Target, the 5-oxoprolinase subunit PxpB from the Terrabacteria group (possibly one domain of it): MRVRRAGDTALLVETGDLETAHRLHAAVRKAATGQDATVTGVLDVIPGERTVLVVIDPARCDLSRLAARLPELPLPESAAGEAPAVEIPVVYDGTDVDEVAQLTGLSRNEVIERHASAAYTVAYLGFSPGFGYLTGLDPALHVPRRESPRTSVPAGSVAIAGPYAAVYPSASPGGWRLLGRTDLRLWDVTRDPPSLLQPGTRVRFVRSPEDAR

Starting binder, a 94-residue minibinder: MSKKELVKAFFEAFEKELNDFFEDFIEEDGDDFEEFLLRLRRFLFKKWYLAMLLGIEEEFAKFMKNPAEKVVKKFAKEMGEDEEELIEEFYAFF

Predicted structure:
């Protein structure tokens, strides 16, 4: 695990893979709640695919001491520990299900079954609050995003693009293939933390009855 | 202030702050694209959250794409990297 400076107020940790990045994210969060003085000034911990960006408040945190401490943190065996998966109920009435079936050579029901049966993990969070990029999508469902994105994708849209699955937490433009919808709120300011999803969170999509209104 | 005026003011501030973000990254001798994208993602998240609190998140989502793409292009030019390749990597995060 290599640690290098990223400007004057951050460190970039080279973890080599996403699982180690998630374990480090969890370790820093645990150390912060355990009152480890070297991490109490950490403002953000942001995983990438093979790295973690650790941002600090320089008034409360010494970059050099943090850089020495991070490789020594005990990493949990799993970022999520033994926590149960977050279950996201889905109505599979998405406008792109038939197109995904055509692109993949699968039946409509096979698209839905493969999407719902997979075990997902949040790789990292996106630009919009509550948007999590989920790994674990069945390779048979790896289809490109639309060439011409929609001008407005509704909040709660359950979608896929390339190797990822996600849920759109708010209305926005987007080109991901829409498989369904959920009423579950991915971001809620009344919760602590507000985001339902965190890096390393396990996720399952659960098929809901379509007659629910 | 009307919603149209609020959106206009927010976007003008966003573009200025995004340019400042890029200039700060360069001044700190930043040269790694993955690091740049992680910092950009953090910046955009914070602005998106503020837009959400102001009730203009959908407008922000529509407007932010082009300025964000522009700073990725500026990064590619500054580092002598392939613009099209970096834009493709940027969009993998959407």
């Amino acid at each position: 695990m290599r640690v290098r400076r990223a400007g004057d107020t951050a460190l970039l940790v080279e973890t080599g893979d996403l699982e180690t990045a998630h374990r480090l994210h969890a370790a820093v969060r645990k150390a912060a709640t355990g009152q480890d003085a070297t991490v109490t000034g950490v403002l953000d911990v942001i995983p990438g695919e093979r790295t973690v960006l650790v941002v600090i408040d320089p008034a409360r945190c010494d970059l050099s001491r943090l850089a020495a401490r991070l490789p020594e943190l005990p990493l949990p065996e799993s970022a999520a520990g033994e926590a149960p998966a977050v279950e996201i109920p889905v109505v599979y009435d998405g406008t792109d299900v038939d197109e995904v079936a055509q692109l993949t050579g699968l039946s409509r029901n096979e698209v839905i079954e493969r999407h719902a049966s997979a075990a997902y993990t949040v790789a990292y969070l996106g630009f919009s609050p509550g948007f999590g990029y989920l790994t674990g999508l069945d390779p048979a469902l790896h289809v490109p995003r639309r060439e011409s994105p929609r001008t407005s994708v509704p909040a709660g849209s359950v979608a896929i693009a390339g190797p990822y699955a996600a849920v759109y937490p708010s209305a926005s433009p987007g080109g991901w293939r829409l498989l369904g919808r959920t009423d579950l709120r991915l971001w809620d300011v009344t919760r602590d933390p507000p985001s339902l999803l965190q890096p390393g969170t396990r996720v399952r999509f659960v098929r809901s009855p379509e007659d629910a209104r | 202030m009307s919603k149209k005026e609020l959106v206009k003011a927010f976007f003008e501030a966003f573009e200025k702050e995004l340019n400042d973000f890029f200039e700060d990254f360069i001044e700190e001798d930043g040269d790694d694209f993955e690091e740049f994208l992680l910092r950009l993602r953090r910046f955009l998240f914070k602005k998106w959250y503020l837009a959400m609190l102001l009730g203009i998140e959908e407008e922000f989502a529509k407007f932010m794409k082009n300025p964000a793409e522009k700073v990725v292009k500026k990064f590619a030019k500054e580092m002598g990297e392939d613009e099209e390749e970096l834009i493709e990597e940027f969009y993998a995060f959407f």

The site spans a strand surface on the target, including R4, A6, L12, D44, I46 and L53, and neighbouring loops carrying F127, P129, S172, P173 and W187. The binder lays helix 2 across both regions, with helices 3 and 4 and its C-terminus against the loops. Every structure and outcome here comes from computation, with nothing measured at the bench. Each round edits the parent sequence, meaning the best design so far, and is judged against it.

In round 1, the D32E, Y49F and A92S variant is predicted to bind more weakly than the parent. Binder E32 keeps the salt bridge to target R4, F49 holds target P129 and W187 but leaves V189, and S92 gains a backbone hydrogen bond to target W176. Binder E35 loses its own bridge to R4, but no single cause stands out. The edits are dropped.

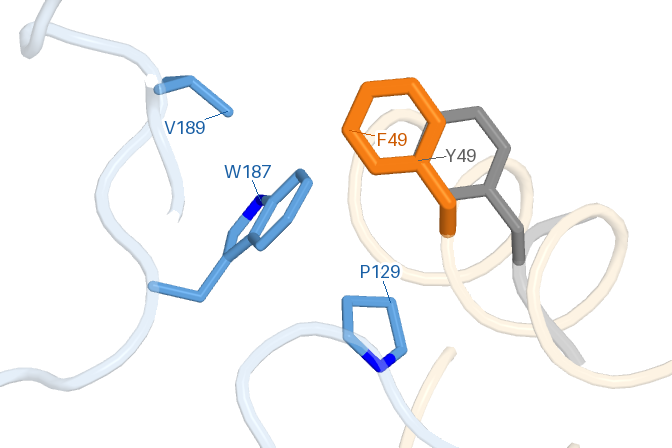
Y49F beside target P129, W187 and V189, with the old side chain gray, the new one orange and target residues blue. Throughout, dashed lines are the polar contacts of just the one model drawn; the text goes by what most predictions agree on, which may be fewer bonds.

In round 2, L38M, R41A and F93K are expected to lower affinity sharply, and no reliable pose emerges. In the parent, binder R41 hydrogen-bonds to the backbone of target P47 and L125, and both R41 and F93 lie against target Y124 and F127. Stripping that shared patch plausibly hurts, though the effect of L38M, beside target L53, cannot be separated. The parent stays.

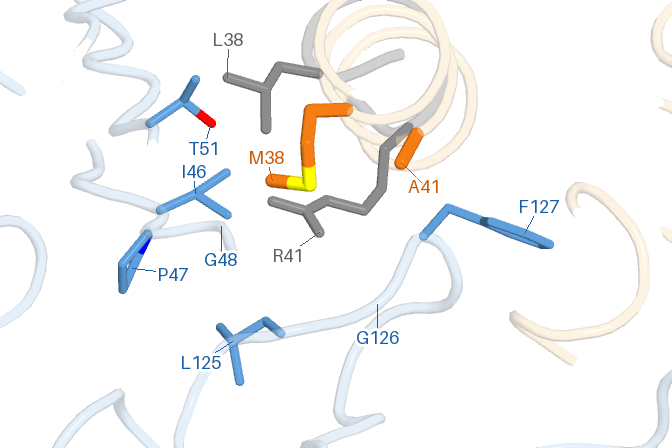
L38M and R41A near target I46, P47, L125 and F127.

Adding E35V, F36L and R41A in round 3 should make predicted binding weaker. Binder V35 trades the bridge to target R4 for nonpolar contact with L12 and L53, while position 36 has no lasting target contact in either form. Binder A41 still touches target F127 but cannot make arginine's hydrogen bonds, a likely cost. None is kept.

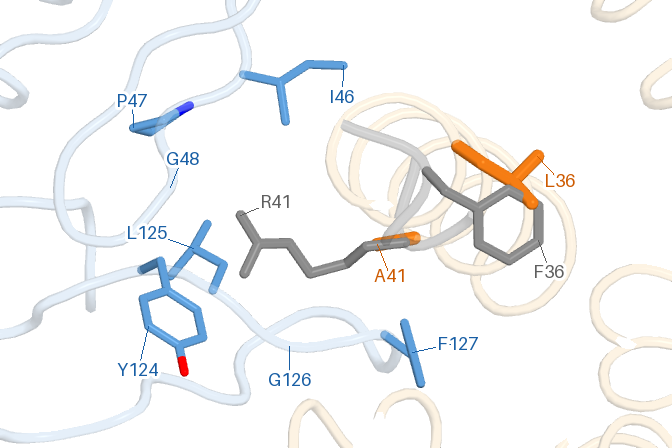
R41A and F36L, shown with target P47, Y124, L125 and F127.

Under E28R and M64R in round 4, predicted affinity falls steeply and the model cannot place the binder with confidence. Binder E28 only grazes target G7, and M64 makes no consistent contact, so the interface offers no explanation. Both are discarded.

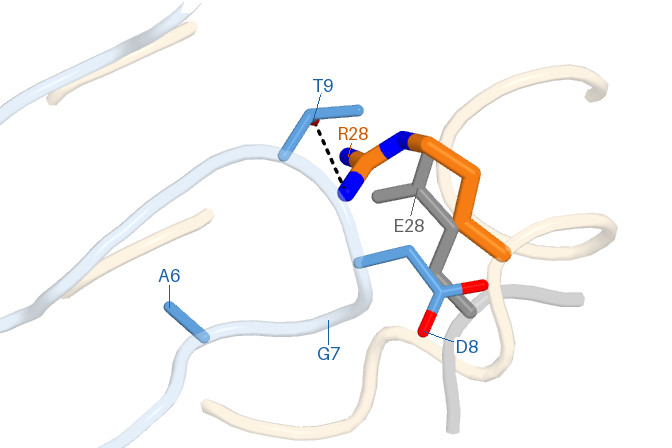
E28R beside target A6, G7, D8 and T9.

Round 5, F45Y with E58L, yields a binder predicted to grip far less firmly, with no dependable pose. Binder F45 sits among target F127, S128, P129 and W187, where an added hydroxyl may be hard to accommodate. Leucine also cannot make binder E58's hydrogen bond to target S152. Either could matter, and the parent stands.

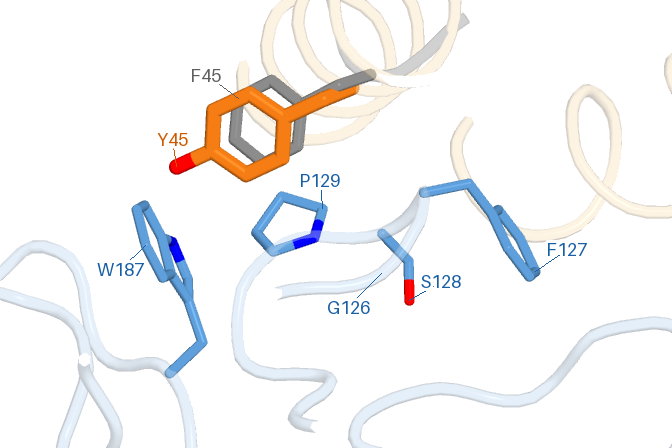
F45Y among target F127, S128, P129 and W187.

In round 6, the E34Y and E35I variant is expected to bind on par with the parent. Binder Y34 keeps a hydrogen bond to target T51 and reaches L12, while I35 gives up target R4 to lie on A6, L12 and L53. Added nonpolar contact seems to offset lost polar contact. Neither edit is adopted.

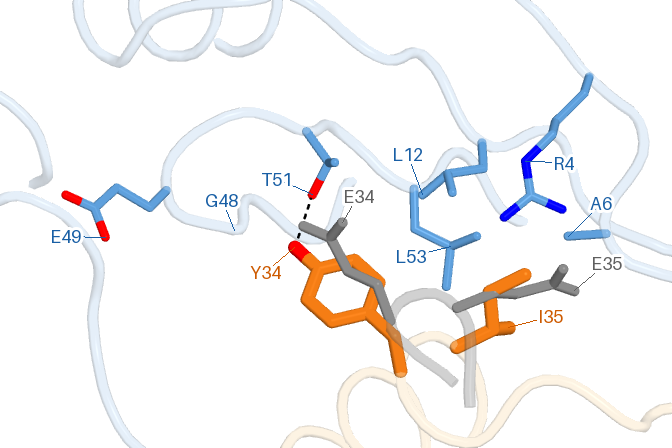
E34Y and E35I near target R4, A6, L12, T51 and L53.

In round 7, L38M and L44A are expected to raise affinity. Where binder L38 touched only target L53, M38 also reaches I46, G48 and V52, and A44 retains the contact with target F127. The longer, flexible methionine probably fills this hydrophobic patch better, although the edits are not tested apart. The gain comes despite lost salt bridges to target R4, and both edits enter the parent.

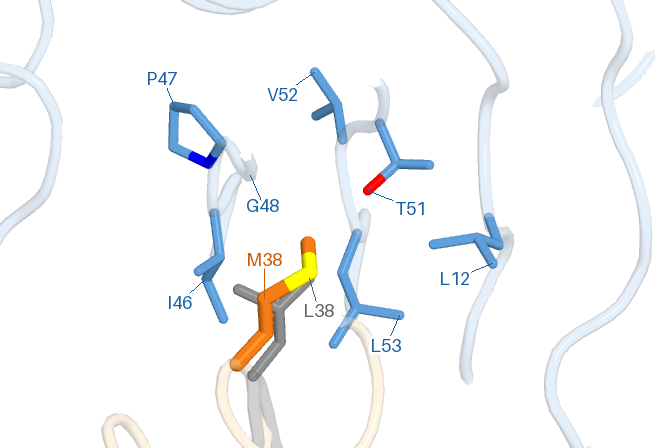
L38M against target I46, G48, V52 and L53.

Adding K62Q and Y91E in round 8 should make modelled binding tighter. Binder Q62 stays on target P173 and adds a hydrogen bond to the backbone of T151, a good use for a neutral amide. Binder position 91 keeps its backbone hydrogen bond to target R145 with either side chain. Both edits are carried forward.

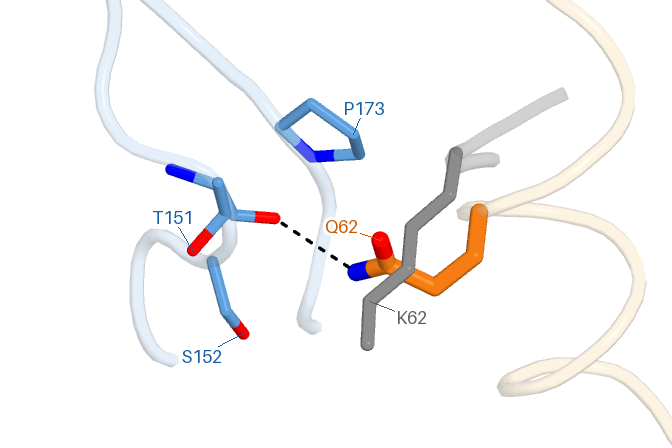
K62Q beside target T151, S152 and P173.

Under L40N and M52F in round 9, computed affinity drops sharply and no convincing pose remains. In the parent, binder L40 rests on target F127, and M52 on target P129 and W187. Asparagine may be too polar for the F127 contact, while phenylalanine keeps position 52 nonpolar, but this pair alone cannot assign blame. The parent is unchanged.

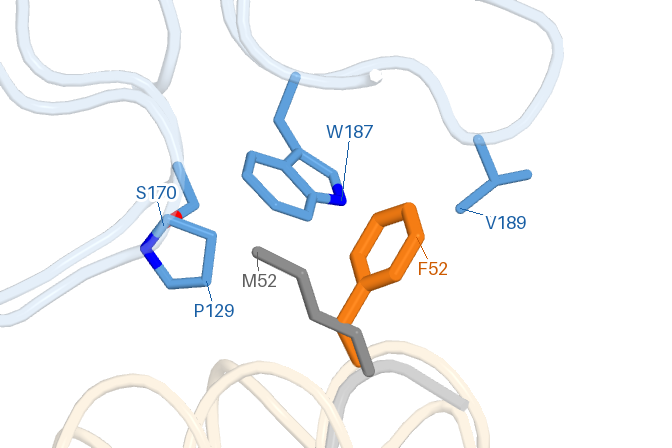
M52F, laid onto the earlier design's pose, with target P129, S170, W187 and V189.

Round 10, F45S with W48H, yields a binder predicted to hold the target much less firmly. Binder S45 keeps a backbone hydrogen bond to target F127 but no longer covers P129 and W187, and H48 loses the packing on target F127 and S172. Smaller, more polar side chains probably leave this loop poorly buried. Both are rejected.

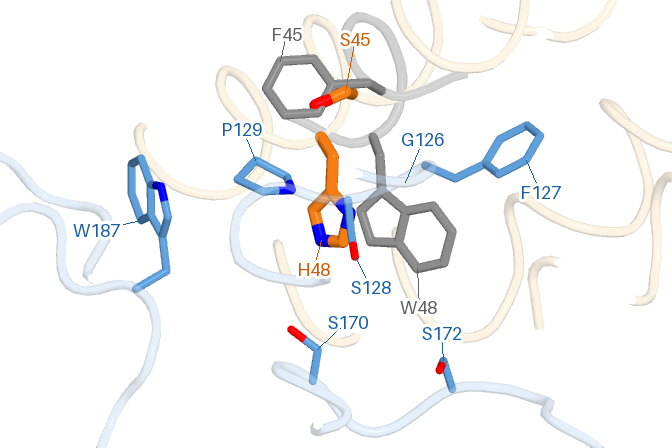
W48H and F45S around target F127, P129, S172 and W187.

In round 11, the M38L and F94L variant is predicted to bind far more weakly. Binder L38 loses target L12 and V52, consistent with methionine fitting better. Binder L94 still touches target F127, but its backbone hydrogen bonds shift from Y168 and G175 to Y133, suggesting a reseated C-terminus. The parent keeps M38 and F94.

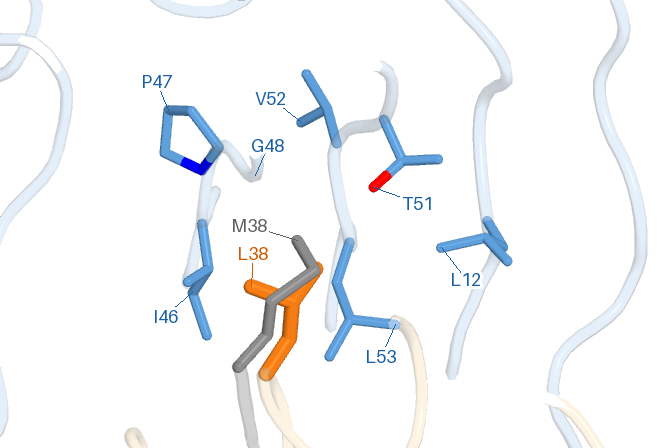
M38L against target L12, I46, V52 and L53.

In round 12, E28F and E91R are expected to leave affinity about where it is. Binder F28 removes a like-charge approach to target D8, hydrogen-bonds to it backbone to backbone and lies on T9, though binder D29 now nears D8 instead. Binder R91 keeps the backbone bond to target R145 despite the charge reversal, so charge here may matter little. Neither is retained.

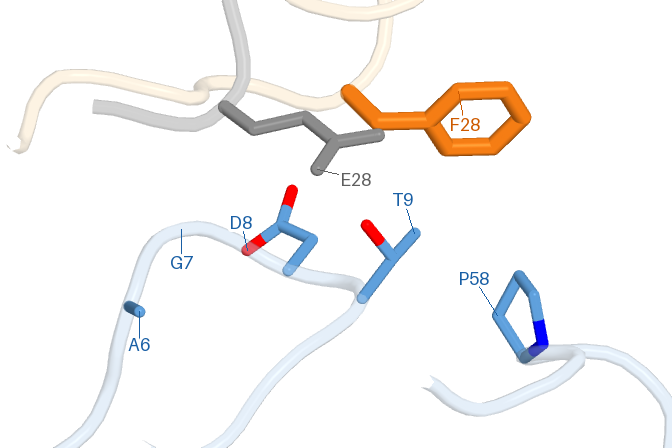
E28F beside target G7, D8 and T9.

Adding M52S and F90W in round 13 should make computed binding much weaker. Binder S52 loses target P129 and W187 altogether, presumably being too short and polar to cover them. Binder W90 remains on target F127, but binder L40 loses that contact, so the larger ring may also disturb its surroundings. The edits are set aside.

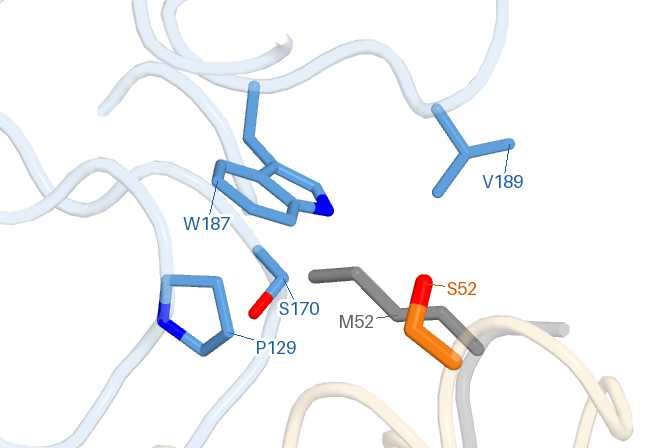
M52S near target P129, S170, W187 and V189.

Under K46N and A61Y in round 14, predicted affinity goes far down, leaving no trustworthy pose. Asparagine cannot form binder K46's salt bridge to target D44, and tyrosine may be too bulky where binder A61 sits against target S172. The parent remains.

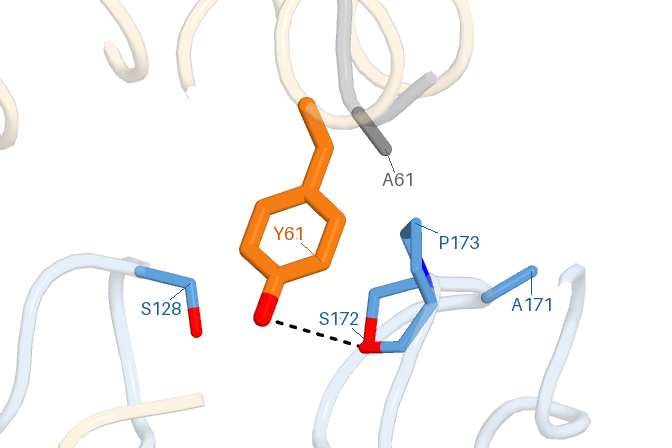
A61Y beside target S128, A171, S172 and P173.

Round 15, R41P with F93H, yields a binder modelled to grip far less firmly, and its placement is uncertain. Proline removes the side chain that bonds to the backbone of target L125 and probably distorts helix 2. Histidine offers target Y124, F127 and Y133 a smaller, more polar ring than binder F93 does. Neither goes forward.

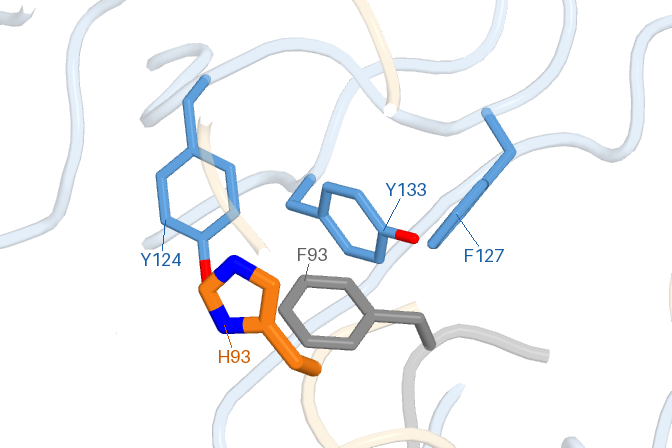
F93H, laid onto the earlier design's pose, with target Y124, F127 and Y133.

In round 16, the Y49E, M52F and K65L variant is predicted to bind more strongly. Binder E49 keeps contact with target P129 and W187, and F52 covers both while adding S170. Binder L65 replaces a lysine uncomfortably near target R145 and settles on P173. Broader packing and relieved repulsion could both contribute. Since F52 is accommodated here, L40N becomes the likelier culprit in round 9. All three edits are kept.

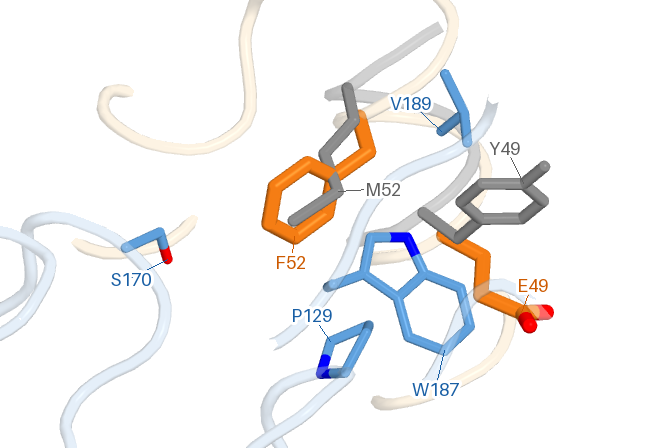
M52F and Y49E beside target P129, S170, W187 and V189.

The best design carries L38M, L44A, Y49E, M52F, K62Q, K65L and Y91E. It has a confidently modelled interface and is predicted to bind far better than the starting binder.

Final sequence: MSKKELVKAFFEAFEKELNDFFEDFIEEDGDDFEEFLMRLRRFAFKKWELAFLLGIEEEFAQFMLNPAEKVVKKFAKEMGEDEEELIEEFEAFF

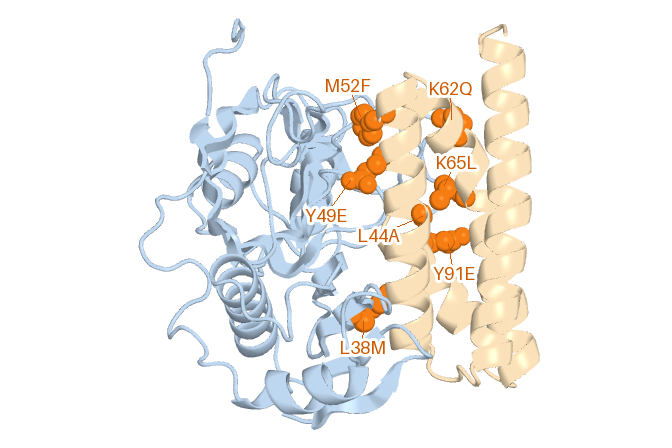
The final complex, with the target pale blue, the binder pale orange and side chains that differ from the start as orange spheres.

Taken together, with the caution that edits always came in groups, the predictions favor thorough nonpolar cover of the target's F127 to P129 loop and W187. Binder L40, F45, W48, F52, F90, F93 and F94 supply it, while alanine suffices at 44. On the strands, they favor methionine at binder 38 against target L12, I46, V52 and L53. They also favor keeping binder R41 for the backbone of target L125, and R42 and K46 for target D44. Near target S172 and P173, the preferred binder has a small residue at 61, a neutral amide at 62 and a nonpolar one at 65.

Binder positions 34, 35 and 91 appear more forgiving, and bridges to target R4 seem dispensable. The changes to avoid are removing R41, making the cover over F127 and P129 smaller and more polar, and probably adding bulk at 61.